A nanobody against an Actinomycetota ASCH domain protein

The surface this nanobody covers is a patch of loops, bordered by a strand and by helices, on an ASCH domain-containing protein from Actinomycetota. It combines exposed hydrophobic side chains and accessible backbone with an arginine and several glutamates. All structures and binding outcomes described here are computational estimates, and none has been measured.

Target sequence: MENREPLAPLLLAFPGPVRDRLVAAVLEGRKVATTGLLAEYEAEREELPPVGERSALIDSAGREVAVVELTGVRVLPLGAADLQLALDEGEGHTSVAQWRADHERFWHGEEMREALGDPEFTVHDGTLLVVERFRVVERL

Starting nanobody: QVQLVESGGGLVQAGGSLRLSCAASGFTVRFIDMYWYRQAPGKEREWVAAIRKGSGRIEYADSVKGRFTISRDNAKNTVYLQMNSLKPEDTAVYYCYVEDKRIYWGQGTQVTVSA

This is the structural model for those sequences.
């Protein structure tokens, strides 16, 4: 808590059961990638994070539970998502189709549509993703 | 600098009401998701209520639905938690919480509900 430079939080989903599952997967080493939409960065007018950036993984109680470090950042179309990405997301998916269906459910949800300001937002094979790969460097 | 200051806690009998306030400084409550959490002795903090930036979409934990109401006063830069039909199991320290570029907690306000 003291003496460390404050780290930007790594926030996986909203607090609740989804975040709990994702945080557990990161801590257990099953989740080493996270995928978002480039549109989210554009909506917030944010730049992509640089490789080597560290952040604090936040649990549903708002506690910092780990320090993670970005090892890769890539922009790619949704149609190019492959099995290795699906496995590295750590949600237990065993196919790209399964991974995509779950992510589309999330991306087409009210929270995402509200964040993007588009109540009819949908993804397609050309939709640009930001894939961030990371490793846990410290348990807190 | 972001600060969150809770107030309005106290001792109340079961069935009673309290209104908590979270006064914010260093950001505008309209532009950030605001949360109430609580922590009872010996338990983990748990989410209670949320109000989303922009539209103000509201969500509640099942345990408080129908009894608690979160609201936002943009002119006062303050978020409220109206707690009605209080039960002893609502006894906890209540925290205002923000996740943004940094994590921010208020110092908490004690709510004690006697049987």
């Amino acid at each position: 808590m003291e003496n460390r430079e404050p780290l930007a939080p790594l926030l996986l989903a909203f607090p609740g059961p989804v975040r709990d599952r994702l945080v557990a997967a990161v801590l257990e080493g099953r989740k080493v990638a996270t995928t978002g939409l480039l549109a989210e960065y554009e909506a917030e007018r944010e730049e992509l994070p640089p490789v080597g950036e560290r952040s604090a993984l936040i649990d549903s109680a708002g506690r910092e539970v780990a320090v993670v470090e970005l090892t890769g950042v890539r922009v790619l179309p949704l149609g190019a998502a492959d099995l290795q990405l699906a496995l590295d997301e750590g949600e237990g998916h065993t196919s790209v189709a399964q991974w995509r269906a779950d992510h589309e459910r999330f991306w087409h949800g009210e929270e995402m549509r509200e964040a993007l300001g588009d109540p009819e937002f949908t993804v397609h094979d050309g939709t640009l993703l930001v894939v961030e790969r990371f490793r846990v460097v410290e348990r807190l | 600098q972001v600060q969150l200051v809770e107030s309005g806690g106290g001792l109340v009998q079961a069935g009673g009401s309290l209104r908590l306030s979270c006064a914010a400084s260093g950001f505008t409550v309209r532009f950030i998701d605001m949360y109430w959490y609580r922590q009872a002795p010996g338990k983990e903090r748990e989410w209670v209520a949320a109000i989303r930036k922009g539209s103000g979409r509201i969500e509640y934990a099942d345990s408080v639905k129908g009894r608690f109401t979160i609201s936002r006063d943009n002119a006062k830069n303050t978020v409220y938690l109206q707690m009605n039909s209080l039960k002893p199991e609502d006894t906890a320290v209540y925290y205002c919480y923000v996740e943004d570029k940094r994590i921010y907690w208020g110092q908490g306000t004690q709510v004690t509900v006697s049987a």

Numbering runs sequentially along each chain, with no antibody scheme applied. Every mutation is in the binder and is made on the current lead, meaning the best design so far.

In the starting model, the binder's Y35 (CDR1) rests on target P15, and R52 (CDR2) on target F14. In CDR3, E99 lies against target L11 and forms a salt bridge with target R19, while I103 covers target P9 and I58. Binder Y37, Y97 and W105 meet the target's S60–G62 loop, where Y37 makes a hydrogen bond to the backbone of S60.

Round 1. As a variant of the starting design, Y35G/R57A/I103P is predicted to be a far weaker binder. The original Y35 sits on target P15, R57 in CDR2 grazes target E111, and I103 covers target P9 and I58. The variant cannot be placed reliably, so its contacts are unknown. Glycine removes an aromatic ring and proline constrains the CDR3 backbone, either of which could cost packing, but the three effects cannot be separated.

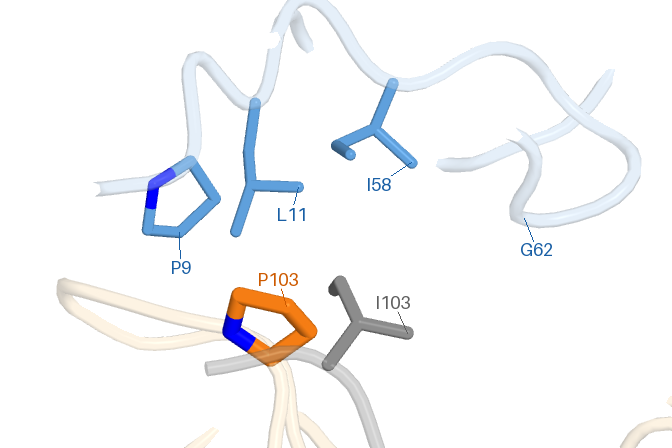
I103P near target P9, L11, I58 and G62, with the old side chain in gray, the new one in orange and target residues in blue. Each close-up shows one of several predicted models, with close polar atoms joined by dashes; the text goes by what most predictions agree on, which may be fewer bonds.

Round 2. For the D100S/I103L variant, the predicted strength of binding grows. Both positions are in CDR3. L103 covers target P9 and I58 as isoleucine did, and S100, like the aspartate, only skims target P9 and L11. Binder Y97 loosens its contact with target G62. The contacts do not explain the gain, though removing a charge beside a hydrophobic patch or reshaping the side chain at 103 could help. Both mutations are carried forward.

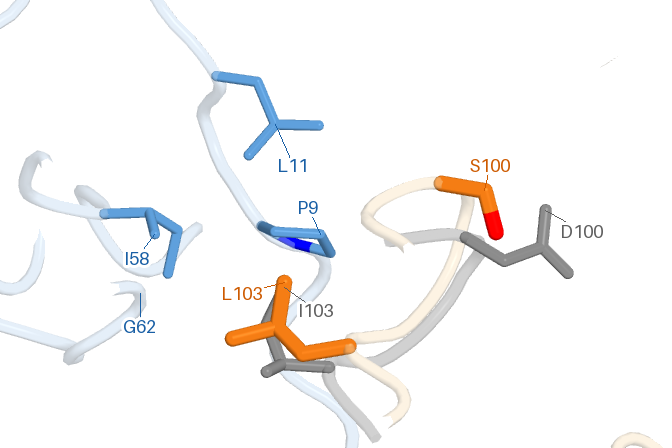
I103L and D100S beside target P9, L11, I58 and G62.

Round 3. E99D on the binder sends predicted binding sharply down against the current lead. In CDR3, E99 lays its side chain along target L11 and pairs its carboxylate with target R19, whereas the aspartate variant finds no dependable pose. Since the charge is preserved and nothing else changes, the likely problem is reach: a side chain one methylene shorter may be unable to serve both partners.

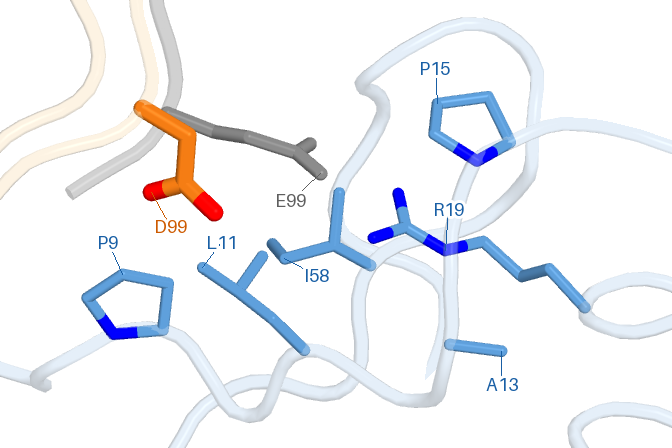
E99D overlaid on the earlier design's pose, among target residues including L11, P15 and R19.

Round 4. As a variant of the current lead, F31K is predicted to be a stronger binder. Neither phenylalanine nor lysine at this CDR1 position keeps a steady contact with the target, so no direct interaction accounts for the result. A positive charge may complement the target's many glutamates at a distance, or the change may affect how CDR1 sits. F31K joins the lead.

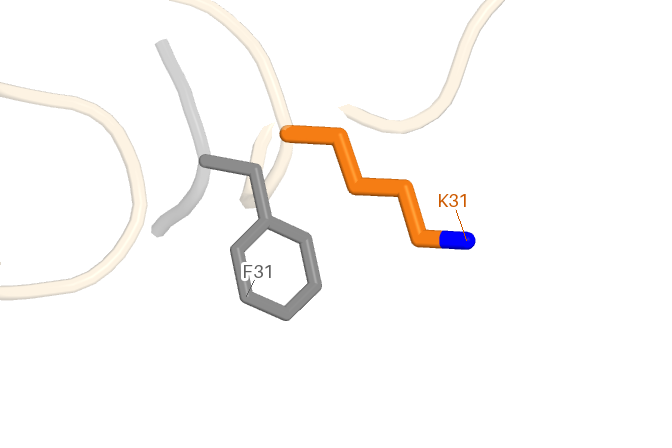
F31K, with no target residue close enough to be drawn.

Round 5. For the S55H/E99L/K101G variant, the modelled strength of binding shrinks greatly. The binder adopts a different pose. In CDR2, the backbone hydrogen bond from S55 to target E114 gives way to a glancing contact of H55 with target E114 and A115. L99 lies against target A8 instead of L11 and R19, and G101 in CDR3 has nothing to replace the salt bridge from K101 to target E46. Losing both CDR3 charge pairs plausibly frees the binder to shift.

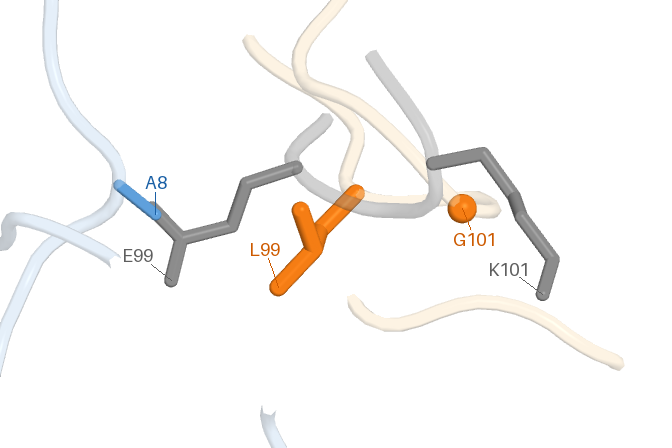
E99L and K101G with target A8, the old binder overlaid on the new pose.

Round 6. R52N/S100A on the binder takes computed binding far below that of the current lead. R52 lies against target F14, while the shorter N52 leaves that ring and touches target E111, and binder D33 comes into contact with F14. A100 skims target P9 and L11 just as serine does. Position 52 is the likelier cause, since arginine offers an aromatic ring a long, flat, cationic partner, but it is not tested alone.

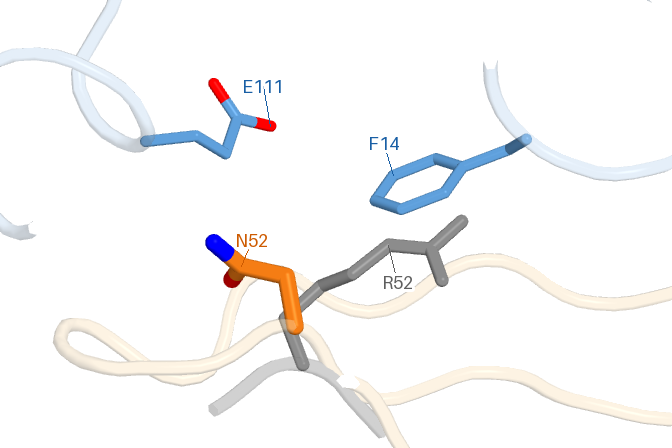
R52N with target F14 and E111.

Round 7. As a variant of the current lead, Y35L/K53R/S55G is expected to be a stronger binder. Where tyrosine contacts target P15, L35 contacts both F14 and P15. In CDR2, R53 brushes target E111, where lysine had no steady partner, and G55 gives up the backbone hydrogen bond to target E114 for a light touch on E110. Binder D33 and A50 also close onto target F14, and binder R30 gains a salt bridge with target E114. A smaller side chain at 35 may let F14 nestle deeper, although the credit belongs to the set. All three mutations are carried forward.

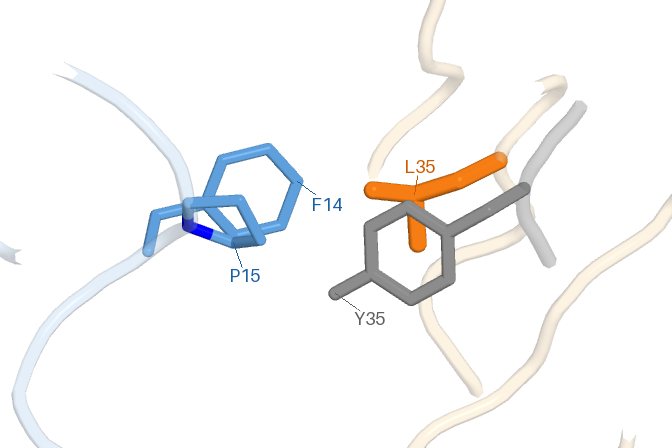
Y35L against target F14 and P15.

Round 8. For the D33V/G54R/G55F variant, the predicted strength of binding falls steeply. In the lead, D33 in CDR1 borders target F14, and the CDR2 glycines G54 and G55 pass lightly by target E114 and E110, respectively. The variant yields no trustworthy pose. Two large side chains may crowd the target helix or distort a turn that favors glycine, and valine changes the surroundings of F14 at the same time.

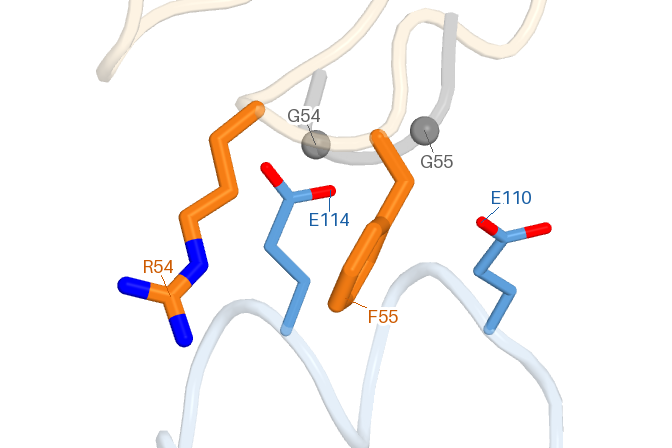
G55F and G54R beside target E110 and E114.

Round 9. D33F/K101M/L103M on the binder leaves predicted binding far down against the current lead. The original residues touch target F14 (from 33), form a salt bridge with target E46 (from 101) and cover target P9 and I58 (from 103). Where the variant sits is uncertain. Methionine cannot replace lysine's charge, and phenylalanine may overfill the space beside F14. The milder change at 103 cannot be judged in this company.

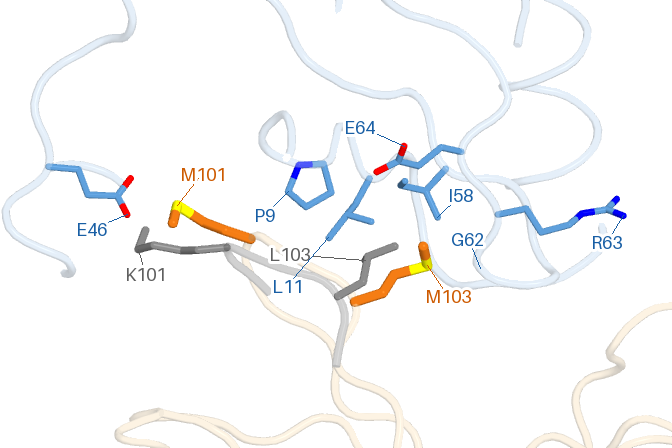
L103M and K101M overlaid on the earlier design's pose, near target residues including P9, E46 and I58.

Round 10. As a variant of the current lead, R57Y/E99M/K101W is modelled as a much weaker binder. In this lead, R57 pairs with target E111, K101 with target E46, and E99 with target R19 while also resting against target L11 and P15. All three replacements are neutral, and no convincing pose emerges. The added hydrophobic surface apparently fails to make up for the lost charges.

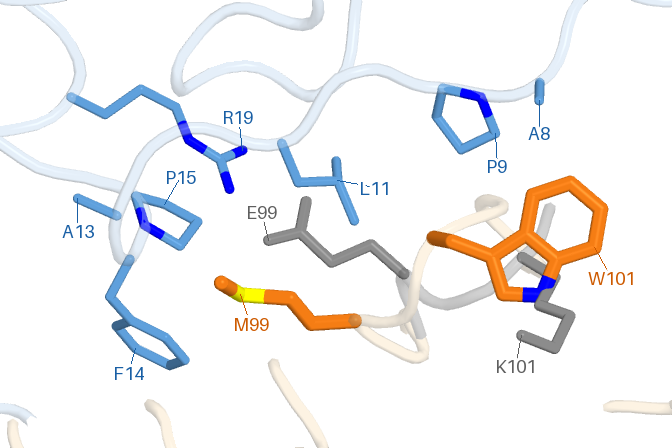
K101W and E99M overlaid on the earlier design's pose, near target residues including L11, P15 and R19.

Round 11. For the I58P variant, the computed strength of binding drops a long way. The binder's position 58, in CDR2, has no steady target contact as either isoleucine or proline. Yet binder L35 loses target F14, and binder E99 loses target P15. Proline removes a backbone hydrogen-bond donor and restricts the chain, so it probably disturbs the structure that presents the contacting residues.

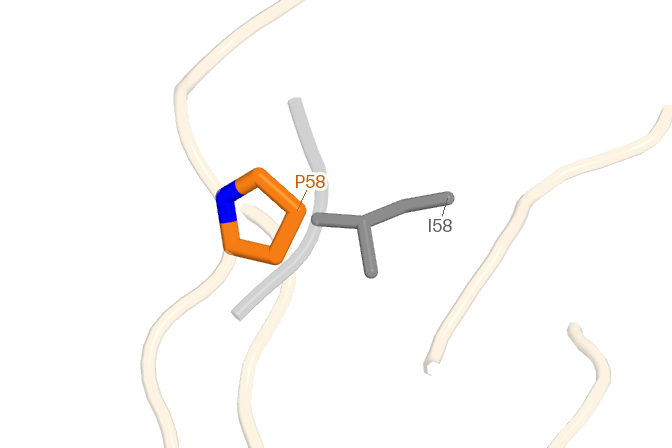
The binder's I58P, with no target residue near enough to be drawn.

Round 12. G55Y/Y97R on the binder brings a large predicted drop from the current lead. Y55 presses against target E110, which glycine only grazes. In CDR3, Y97 lightly touches target I58 and G62, whereas R97 lies against G62 and hydrogen bonds to its backbone. Binder Y37 also gains target G62, and binder W47 gains target P15. However, L35 loses target F14, E99 loses target P15 and W105 loses target G62. The new contacts seem to come at the price of the central fit.

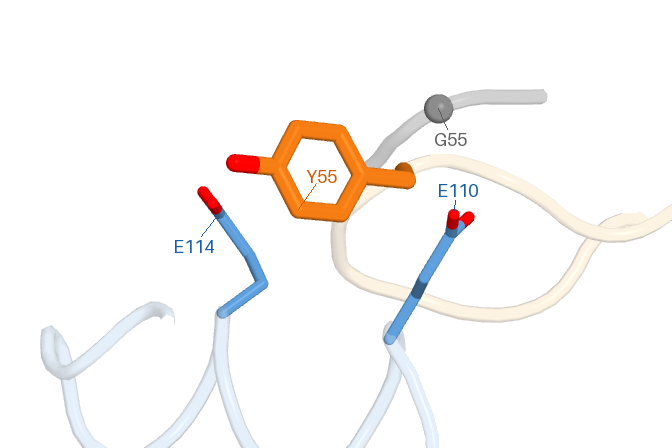
G55Y beside target E110 and E114.

Round 13. As a variant of the current lead, T28K/G54V is predicted to be a weaker binder. Position 28 in CDR1 has no steady target contact before or after. G54 only brushes target E114, while V54 sits against target E110, E111 and E114. Binder R30 loses its salt bridge to E114, and binder R52 its contact with E111. Valine probably puts a nonpolar group where the glutamates are better served by arginines, though T28K may contribute.

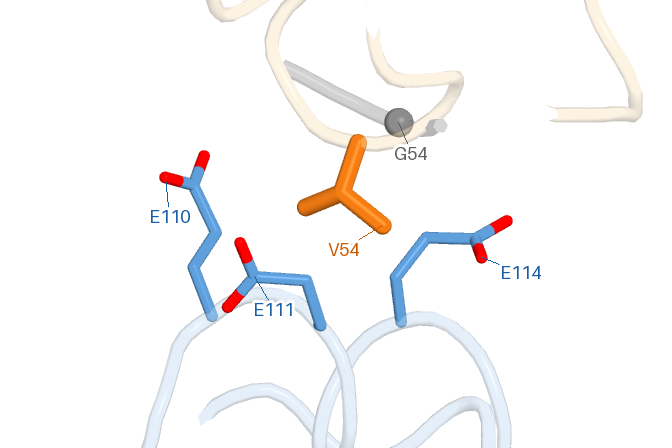
G54V among target E110, E111 and E114.

Round 14. For the R52N/E99W/K101R variant, the expected strength of binding shrinks drastically. In the lead, R52 contacts target F14 and E111, while E99 and K101 pair with target R19 and E46. The variant has no reliable placement. Arginine preserves the charge at 101, but tryptophan at 99 is bulky and neutral, and R52N also features in the loss in round 6. Little can therefore be inferred about K101R itself.

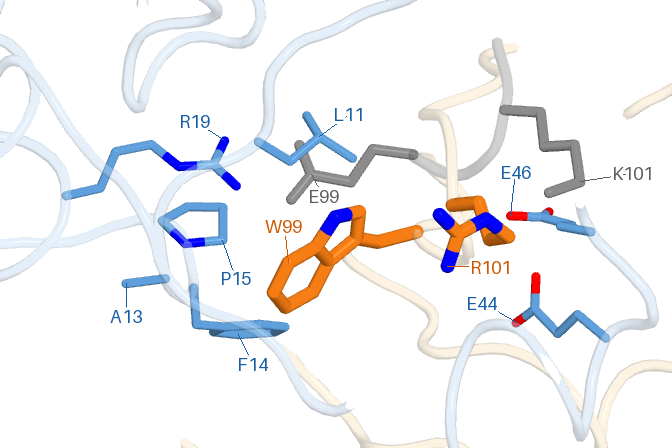
K101R and E99W overlaid on the earlier design's pose, near target residues including L11, R19 and E46.

Round 15. R53N/R57S/E99A on the binder puts modelled binding well below that of the current lead. R53 skims target E111 and R57 forms a salt bridge with it, while E99 reaches across target L11 and P15 to R19. The variant does not settle convincingly anywhere. Short, neutral replacements remove complementary charge at two separate sites, which probably explains the size of the loss.

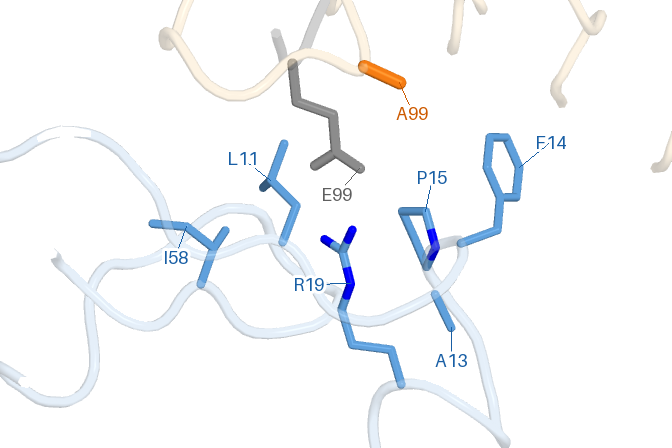
E99A overlaid on the earlier design's pose, near target residues including L11, P15 and R19.

Round 16. As a variant of the current lead, Y97H/S100W is computed to be a weaker binder. H97 loses tyrosine's light contact with target I58 and G62, and W100, despite its size, touches target P9 and L11 no more closely than serine. Binder W47 gains target P15, but L35 loses target F14, E99 loses target P15, and the salt bridge from K101 to target E46 breaks. This suggests that altering CDR3 here displaces the useful neighbors.

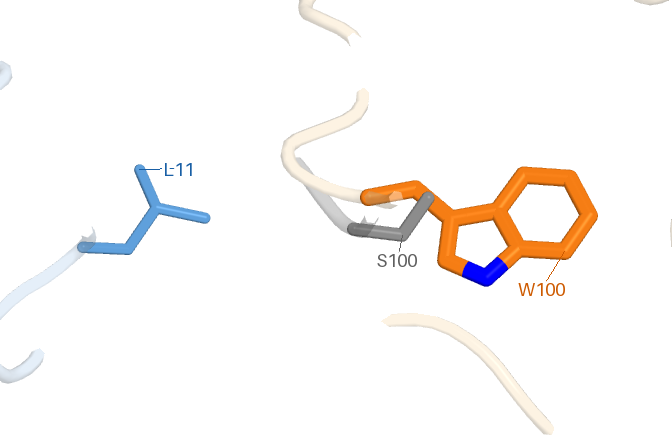
S100W beside target L11.

Round 17. For the G55H/Y97T/E99D variant, the predicted strength of binding falls heavily. In the lead, G55 grazes target E110, Y97 grazes target I58 and G62, and E99 contacts target L11, P15 and R19. No credible pose is found for the variant. E99D alone causes a large loss in round 3 and could be enough here, leaving the effects of the other mutations unresolved.

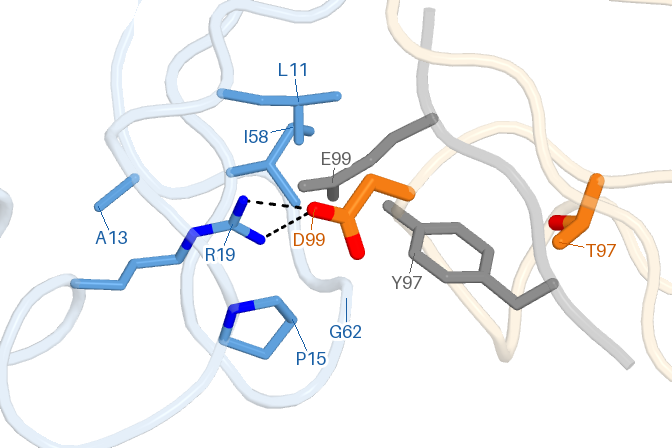
E99D and Y97T near target residues including L11, R19, I58 and G62.

The best design overall is the lead from round 7, carrying F31K, Y35L, K53R, S55G, D100S and I103L. It is predicted to bind far better than the starting nanobody, with moderate confidence in the modelled interface.

Final nanobody: QVQLVESGGGLVQAGGSLRLSCAASGFTVRKIDMLWYRQAPGKEREWVAAIRRGGGRIEYADSVKGRFTISRDNAKNTVYLQMNSLKPEDTAVYYCYVESKRLYWGQGTQVTVSA

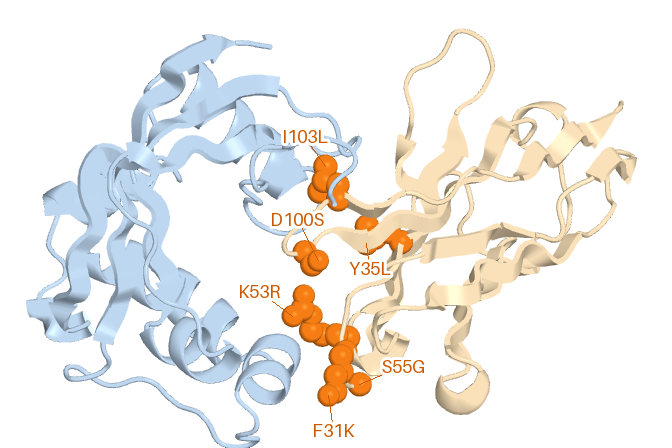
The whole final complex, with the target in pale blue, the binder in pale orange and the side chains that differ from the start as orange spheres.

The predictions favor a binder that fits closely around the target's hydrophobic loop residues and matches the charges on either side. Glutamate at binder position 99 has the clearest support: it spans target L11 and P15 to reach R19, and every variant replacing it fares far worse, even with aspartate. Target F14 and P15 appear to suit leucine at 35, with D33, A50 and R52 enclosing F14, while target P9 and I58 take an aliphatic side chain such as leucine at 103. In the framework, binder Y37 and R45 hydrogen bond to the backbone of target S60 and A61, and W105 rests on target G62.

Around this center, the favored design pairs binder R30 with target E114, R57 with target E111, K101 with target E46, and the binder's E44 with target R63. Lysine is preferred to phenylalanine at 31, even without a steady contact. The predictions argue against proline at binder position 58 and, on the weaker evidence of combined mutations, against bulk at 54 and 55, shortening R52, or exchanging salt bridges for hydrophobic side chains. New contacts at the edges are best avoided when they loosen the hold on target F14 and P15.